The starting design was a 67-residue minibinder that laid two helices against a largely helical surface of its target, a bacterial transposase IS110-like N-terminal domain-containing protein. All structures and binding effects described here were computed, not measured.

Target sequence: MQVVYQRCCGLDVHKKKIVACVITPEGKELQTLGTMTEDFKSLVQWLQSKECPIVAMESTGVYWKPVYNLLELFGIEAWVVNAQHIKMVPGRKTDVKDAEWIASLMRHGLLKQLKHLDYLDEQIKRLDHAVARK

Starting binder sequence: QRFPTLLDLRDFLARSRDELRALLRRMSGLAREAIDTGDEPAHEPAVQAAWDRSQAIWAEVYAALNQ

Co-folded model of the target and the binder:
Amino acid sequence: MQVVYQRCCGLDVHKKKIVACVITPEGKELQTLGTMTEDFKSLVQWLQSKECPIVAMESTGVYWKPVYNLLELFGIEAWVVNAQHIKMVPGRKTDVKDAEWIASLMRHGLLKQLKHLDYLDEQIKRLDHAVARK
Amino acid sequence: QRFPTLLDLRDFLARSRDELRALLRRMSGLAREAIDTGDEPAHEPAVQAAWDRSQAIWAEVYAALNQ
């Protein structure tokens, strides 16, 4: 298995806090941030300082949406991963471990494979409907 | 051989999906263990073997979808 993303970030987003894990060739860093405008600015500045071009987060609840929109505004690629599908992947327990685990899955291209599996499932469902109509 | 019917294509994709999910679960479990012990998952031979198999299956899947 290869390292696919040398610089990436995993986010665990809650109503009043964001747990962020950035992984780079220099190491792993964790931060817990608030959800005020200045906290979002700090997150973007930190990601830029790490030359981190890509971020992943889960689609649990609605609190990921403002973070997603801000990352997109600043030109940072953001992936939202289906929370039910990521549950099929072992290993998460706490907010800190969730962000670190998401970042590790992104780094090794396993979140990318999960997105490809979601697409493949959609194609199978479309074929199921086409076969069933005959 | 090709996929003469939509059902044949569907069955191939479903079998491929099931194997790809099993490989993903295996790779993520091994990666979790490596991270927990401070090791690099990319250097594990079992992880590399699962990755290589998954890449081969993906190539066949996308060839079938793009025919």

On the binder's first helix, Leu9, Leu13, Leu20 and Leu24 followed a hydrophobic strip running from target Leu127 to Leu110. Beside them, Arg10 formed a salt bridge with target Asp128, as did Arg17 and Arg21 with target Asp121. The second helix set Trp51 against target Met1, Val4 and Leu110, and Trp58 against target His116, Leu117 and Leu120. Each variant was made from, and compared with, the best binder so far, called the baseline.

Leu7Asn/Glu40Gly changed a leucine that grazed target Val131 and a loop glutamate that paired with target Arg107 and hydrogen-bonded to His108. With these mutations introduced, the predicted complex was about as tight as before. Asn7 rested on target Val131, while Gly40 made no lasting contact. A new salt bridge from binder Asp36 to target Lys93 may have offset the loss.

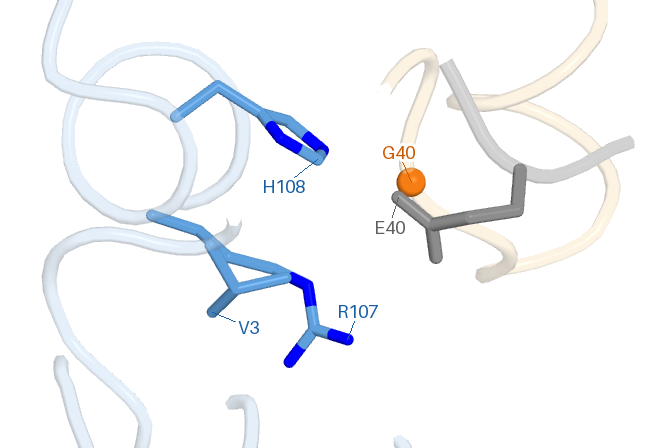
Glu40Gly, with the old residue in gray, the new one in orange, and target Val3, Arg107 and His108 in blue. In every panel, a dashed line is a polar contact in that particular model; the text counts only contacts that most of the models share.

Ser28Phe/Ala31Ile enlarged two first-helix residues. Ser28 had only brushed target Val89, Pro90, Leu105 and Leu110, and Ala31 had no stable contact. The prediction placed this variant above the starting design, and it became the baseline. Phe28 nestled among target Ile86, Met88, Val89, Trp101, Leu105, Leu110 and Leu114, while Ile31 reached target Met1, Trp101, His108 and Leu110. Filling this hydrophobic hollow probably explained the gain, though neither mutation was tested alone.

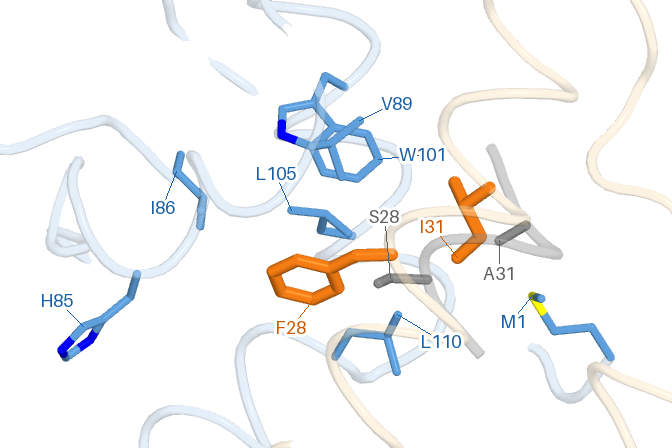
Ser28Phe/Ala31Ile among target Met1, Ile86, Val89, Trp101, Leu105 and Leu110.

Arg25Ala/Asp36Phe replaced an arginine lying on target Met88 and an aspartate at the fringe of target Lys97. The variant's modelled binding paralleled the baseline. Ala25 just reached target Pro90, and Phe36 leaned on target Arg92, so one peripheral contact may have been traded for another.

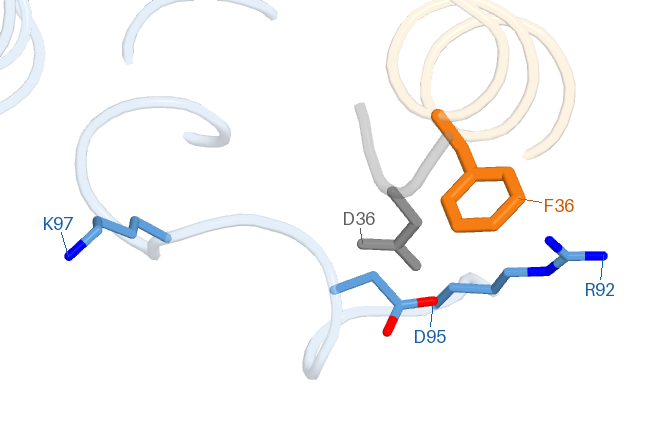
Asp36Phe beside target Arg92, Asp95 and Lys97.

Leu24Lys/Tyr62Phe altered a leucine seated on target Leu110 and Leu114, and a tyrosine that hydrogen-bonded to target His116 and lay against both it and Tyr119. Applied to this binder, the pair was predicted to be neutral. Lys24 still touched target Leu114, plausibly through its hydrocarbon stem. Phe62 stayed on target His116, suggesting that the hydroxyl was dispensable.

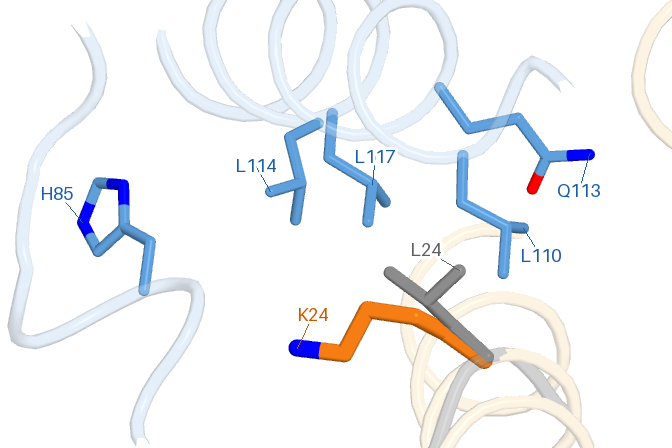
Leu24Lys with target His85, Leu110, Gln113, Leu114 and Leu117.

His43Tyr/Gln48Glu changed a loop histidine with no regular partner and a glutamine that skimmed target Met1 and Gln2. The mutations seemed not to matter for predicted binding. Tyr43 grazed target Met1 and Glu48 held no contact, so both were probably too peripheral to contribute.

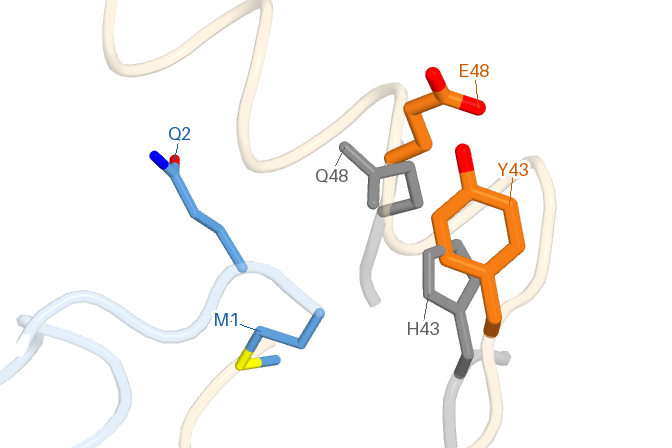
His43Tyr/Gln48Glu near target Met1 and Gln2.

Ile35Asp/Trp58Asp replaced an isoleucine resting on target Glu100 and Trp101, and the tryptophan covering target His116, Leu117 and Leu120. With both aspartates introduced, the complex was predicted to be weaker. Asp35 hydrogen-bonded to target Ser104 and Asp58 to target His116, but their predecessors' other contacts were gone, and binder Tyr62 let go of target His116. Placing carboxylates beside nonpolar surface and target Glu100 was probably costly, although the two effects could not be separated.

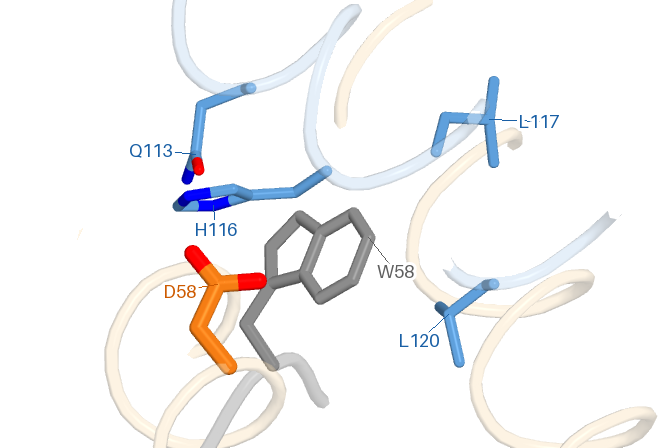
Trp58Asp facing target Gln113, His116, Leu117 and Leu120.

Asp36Leu/Leu65Val changed the aspartate near target Lys97 and a leucine lying against target Gln123. The calculation put the variant level with the baseline. Leu36 met target Val96, and Val65 touched target Tyr119 and Gln123. Extra packing at these edges apparently added little.

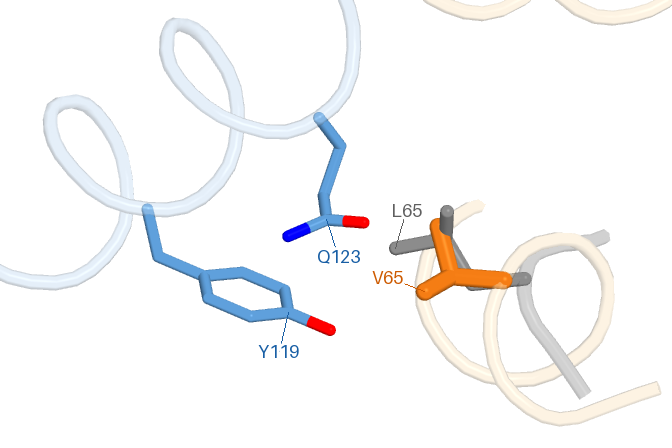
Leu65Val next to target Tyr119 and Gln123.

Leu6Gln/Leu24Phe exchanged one leucine on target Leu127 and another on target Leu110 and Leu114. The variant's expected binding matched the baseline. Gln6 kept its contact and hydrogen-bonded to target Lys134, while Phe24 lay across target Gln113, Leu114 and Leu117. Binder Arg21 and Val61 lost packing, so contacts seemed to have been redistributed without net gain.

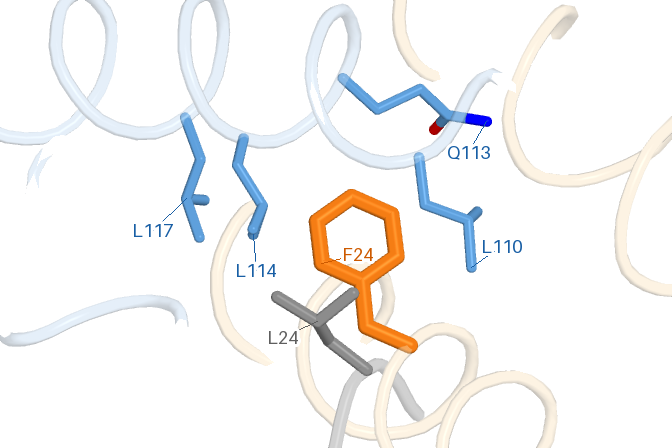
Leu24Phe with target Leu110, Gln113, Leu114 and Leu117.

Arg10Glu/Leu24Tyr reversed the charge of an arginine that lay along target Ile124 and Leu127 and paired with Asp128, and again replaced the leucine on target Leu110 and Leu114. The combination was predicted to be neutral for binding. Glu10 remained on target Leu127, close to the like charge of Asp128. Tyr24 touched target Leu110 and Leu117 and hydrogen-bonded to Gln113. Either the salt bridge was worth little or new contacts compensated for it.

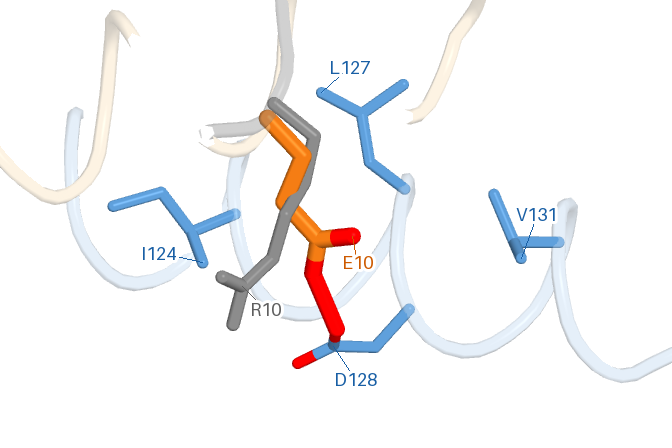
Arg10Glu alongside target Ile124, Leu127, Asp128 and Val131.

Arg21Tyr/Ser54Tyr replaced an arginine that touched target Leu117 and paired with Asp121, and a serine hydrogen-bonded to target Gln113. The mutations seemed to help predicted binding, and this variant became the baseline. Tyr21 lay against target His85 and Leu117 and hydrogen-bonded to Asp121. Tyr54 kept the bond to target Gln113 and added packing against it. Nearby, the backbone of binder Phe28 bonded to target Trp101, and binder Ile31 exchanged target Met1, His108 and Leu110 for Leu105. The tyrosines may have buried more surface while preserving polar contacts, but their shares were unresolved.

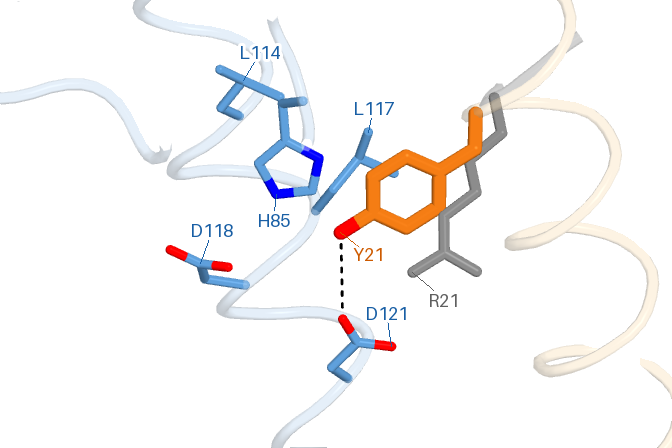
Arg21Tyr among target His85, Leu114, Leu117, Asp118 and Asp121.

Ser16Asn/Asp36Glu changed a serine with no persistent contact and an aspartate that brushed target Gly91, Arg92 and Lys97. When they were introduced, the modelled complex was about equally tight. Asn16 stayed uninvolved and Glu36 skimmed the same residues, consistent with mild changes outside the core.

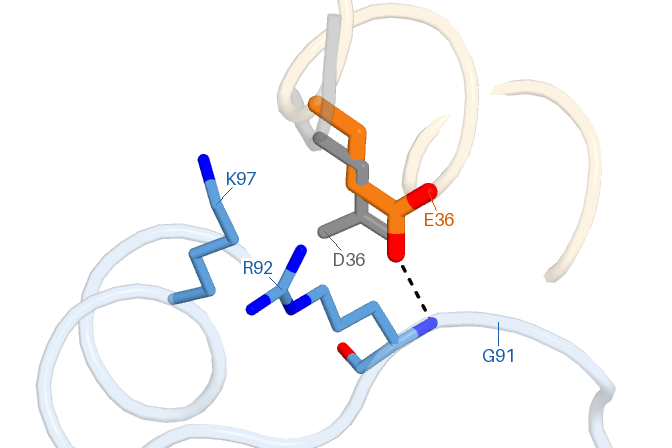
Asp36Glu near target Gly91, Arg92 and Lys97.

Pro41Thr/Trp58Leu altered a loop proline grazing target Ser104 and the tryptophan over target His116, Leu117 and Leu120. The prediction placed it level with the baseline. Thr41 had no stable partner, and Leu58 retained only target His116. The large ring thus appeared dispensable, suggesting that Ile35Asp/Trp58Asp had suffered more from added charge or from the change at binder position 35.

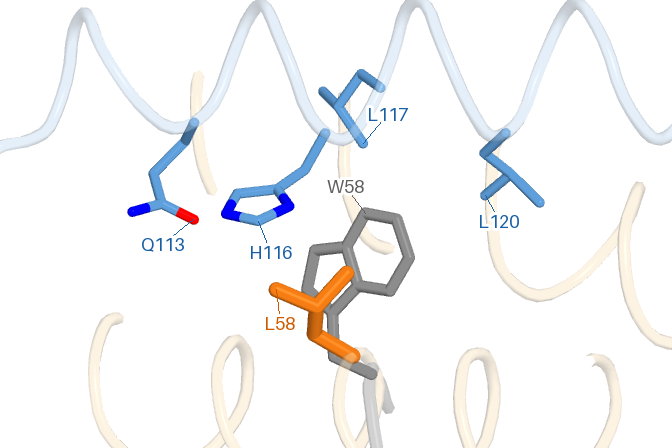
Trp58Leu facing target Gln113, His116, Leu117 and Leu120.

Leu9Thr/Arg32Lys replaced a leucine on target Leu127 and an arginine that bonded to the backbone of target Arg92, paired with Asp98 and lay against Lys93, Lys97 and Trp101. The variant's computed binding underperformed the baseline. Thr9 scarcely reached target Leu127. Lys32 stayed on target Trp101 but otherwise moved to Val89, Thr94 and Val96, bonding to Thr94 and giving up the salt bridge. Lysine probably could not reproduce the guanidinium group's network, though lost packing at binder position 9 was an equally plausible cause.

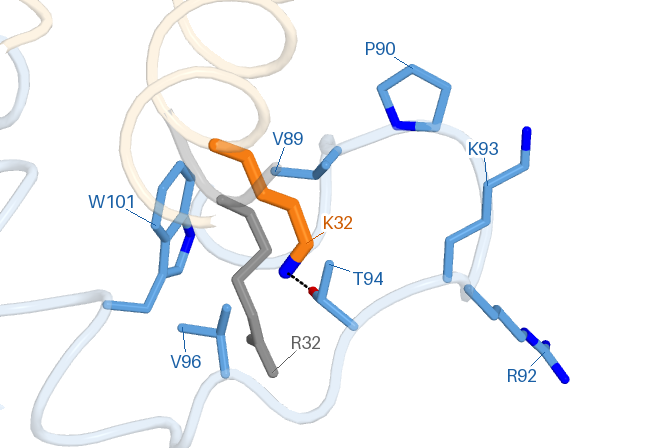
Arg32Lys with target Val89, Arg92, Lys93, Thr94, Val96 and Trp101.

Asp36Glu/Tyr54Lys changed the aspartate bordering target Gly91, Arg92 and Lys97, and the tyrosine bonded to target Gln113. In this binder, the pair was predicted to be neutral. Glu36 grazed target Lys97, and Lys54 lay on target Gln113 without a hydrogen bond. This hinted, without proof, that Tyr21 mattered more than Tyr54. Binder Arg32 also lost its salt bridge to target Asp98, so that bridge alone seemed inessential.

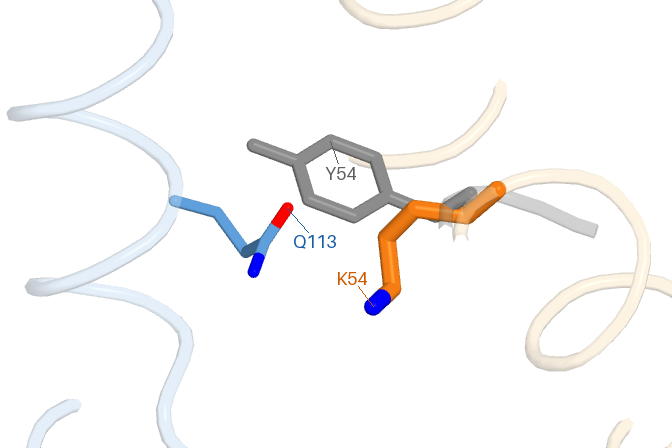
Tyr54Lys beside target Gln113, with the old binder laid onto the new pose.

Leu9Ile/Leu24Ile swapped two leucines for their isomer, one touching target Leu127 and the other target Leu110, Gln113 and Leu114. The mutations seemed to hurt predicted binding. Ile9 still met target Leu127, while Ile24 traded target Leu110 for Leu117, and binder Ile31 came off target Leu105. These shifts did not clearly explain the result, since other residues at binder position 24 had left target Leu110 without penalty. Branching close to the backbone may have suited the helix or its packing less well.

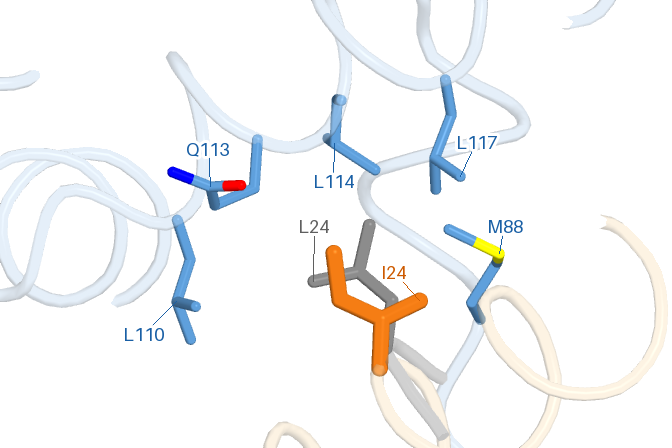
Leu24Ile with target Met88, Leu110, Gln113, Leu114 and Leu117.

Arg10Asp/Ile35Val replaced the arginine on target Ile124, Leu127 and Asp128, and an isoleucine that touched target Glu100 and Trp101 and bonded through its backbone to Lys97. With both introduced, predicted binding was essentially unchanged. Asp10 kept target Leu127 despite sitting near Asp128, again suggesting a dispensable salt bridge. Val35 preserved the isoleucine's contacts and also leaned on target Lys97, so a smaller nonpolar residue apparently sufficed.

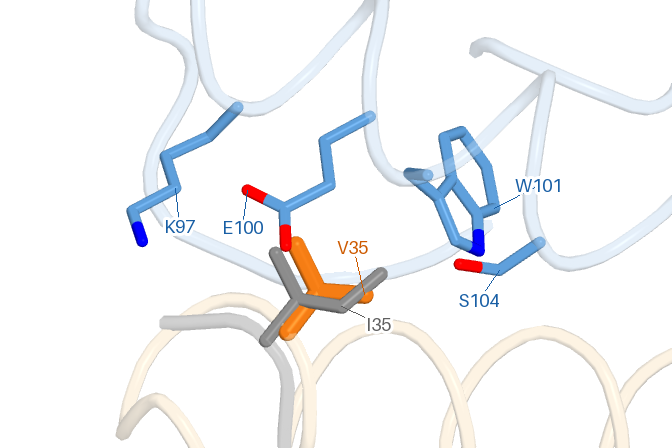
Ile35Val next to target Lys97, Glu100, Trp101 and Ser104.

The best design overall carried Arg21Tyr/Ser28Phe/Ala31Ile/Ser54Tyr. It was predicted to bind better than the starting design, with a confidently modelled interface.

Final binder sequence: QRFPTLLDLRDFLARSRDELYALLRRMFGLIREAIDTGDEPAHEPAVQAAWDRYQAIWAEVYAALNQ

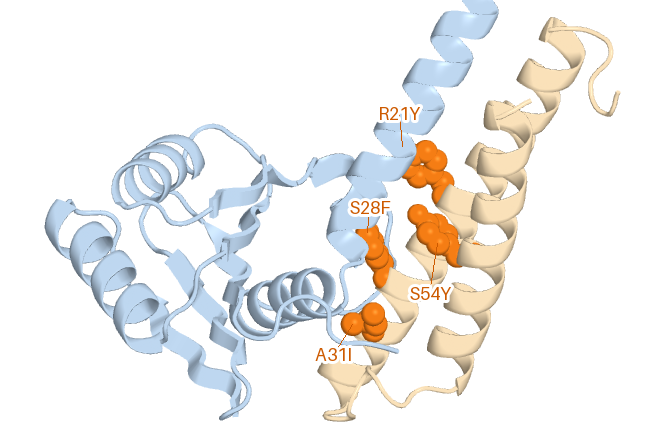
The final complex, with the target in pale blue, the binder in pale orange and side chains that differ from the start as orange spheres.

The predictions favored a binder that covered the target's hydrophobic strip and filled the hollow around target Val89, Trp101, Leu105 and Leu110. On the binder, that meant leucines at 9, 13 and 20, bulky nonpolar residues such as Phe28 and Ile31, and side chains able both to pack and to hydrogen-bond, such as Tyr21 and, less certainly, Tyr54. Binder Arg32 and a nonpolar residue at 35 engaged the region around target Trp101. Binder Leu13, Arg17, Leu20 and Trp51 made contacts in both the starting and final designs but were never mutated.

Binder positions 10 and 36 tolerated varied chemistry, 24 accepted lysine, phenylalanine or tyrosine, and 58 accepted leucine. The predictions disfavored aspartates at 35 and 58 together, and a β-branched residue at 9 combined with either Lys32 or Ile24. Each of those cautions rested on a pair of mutations whose members were never tested alone.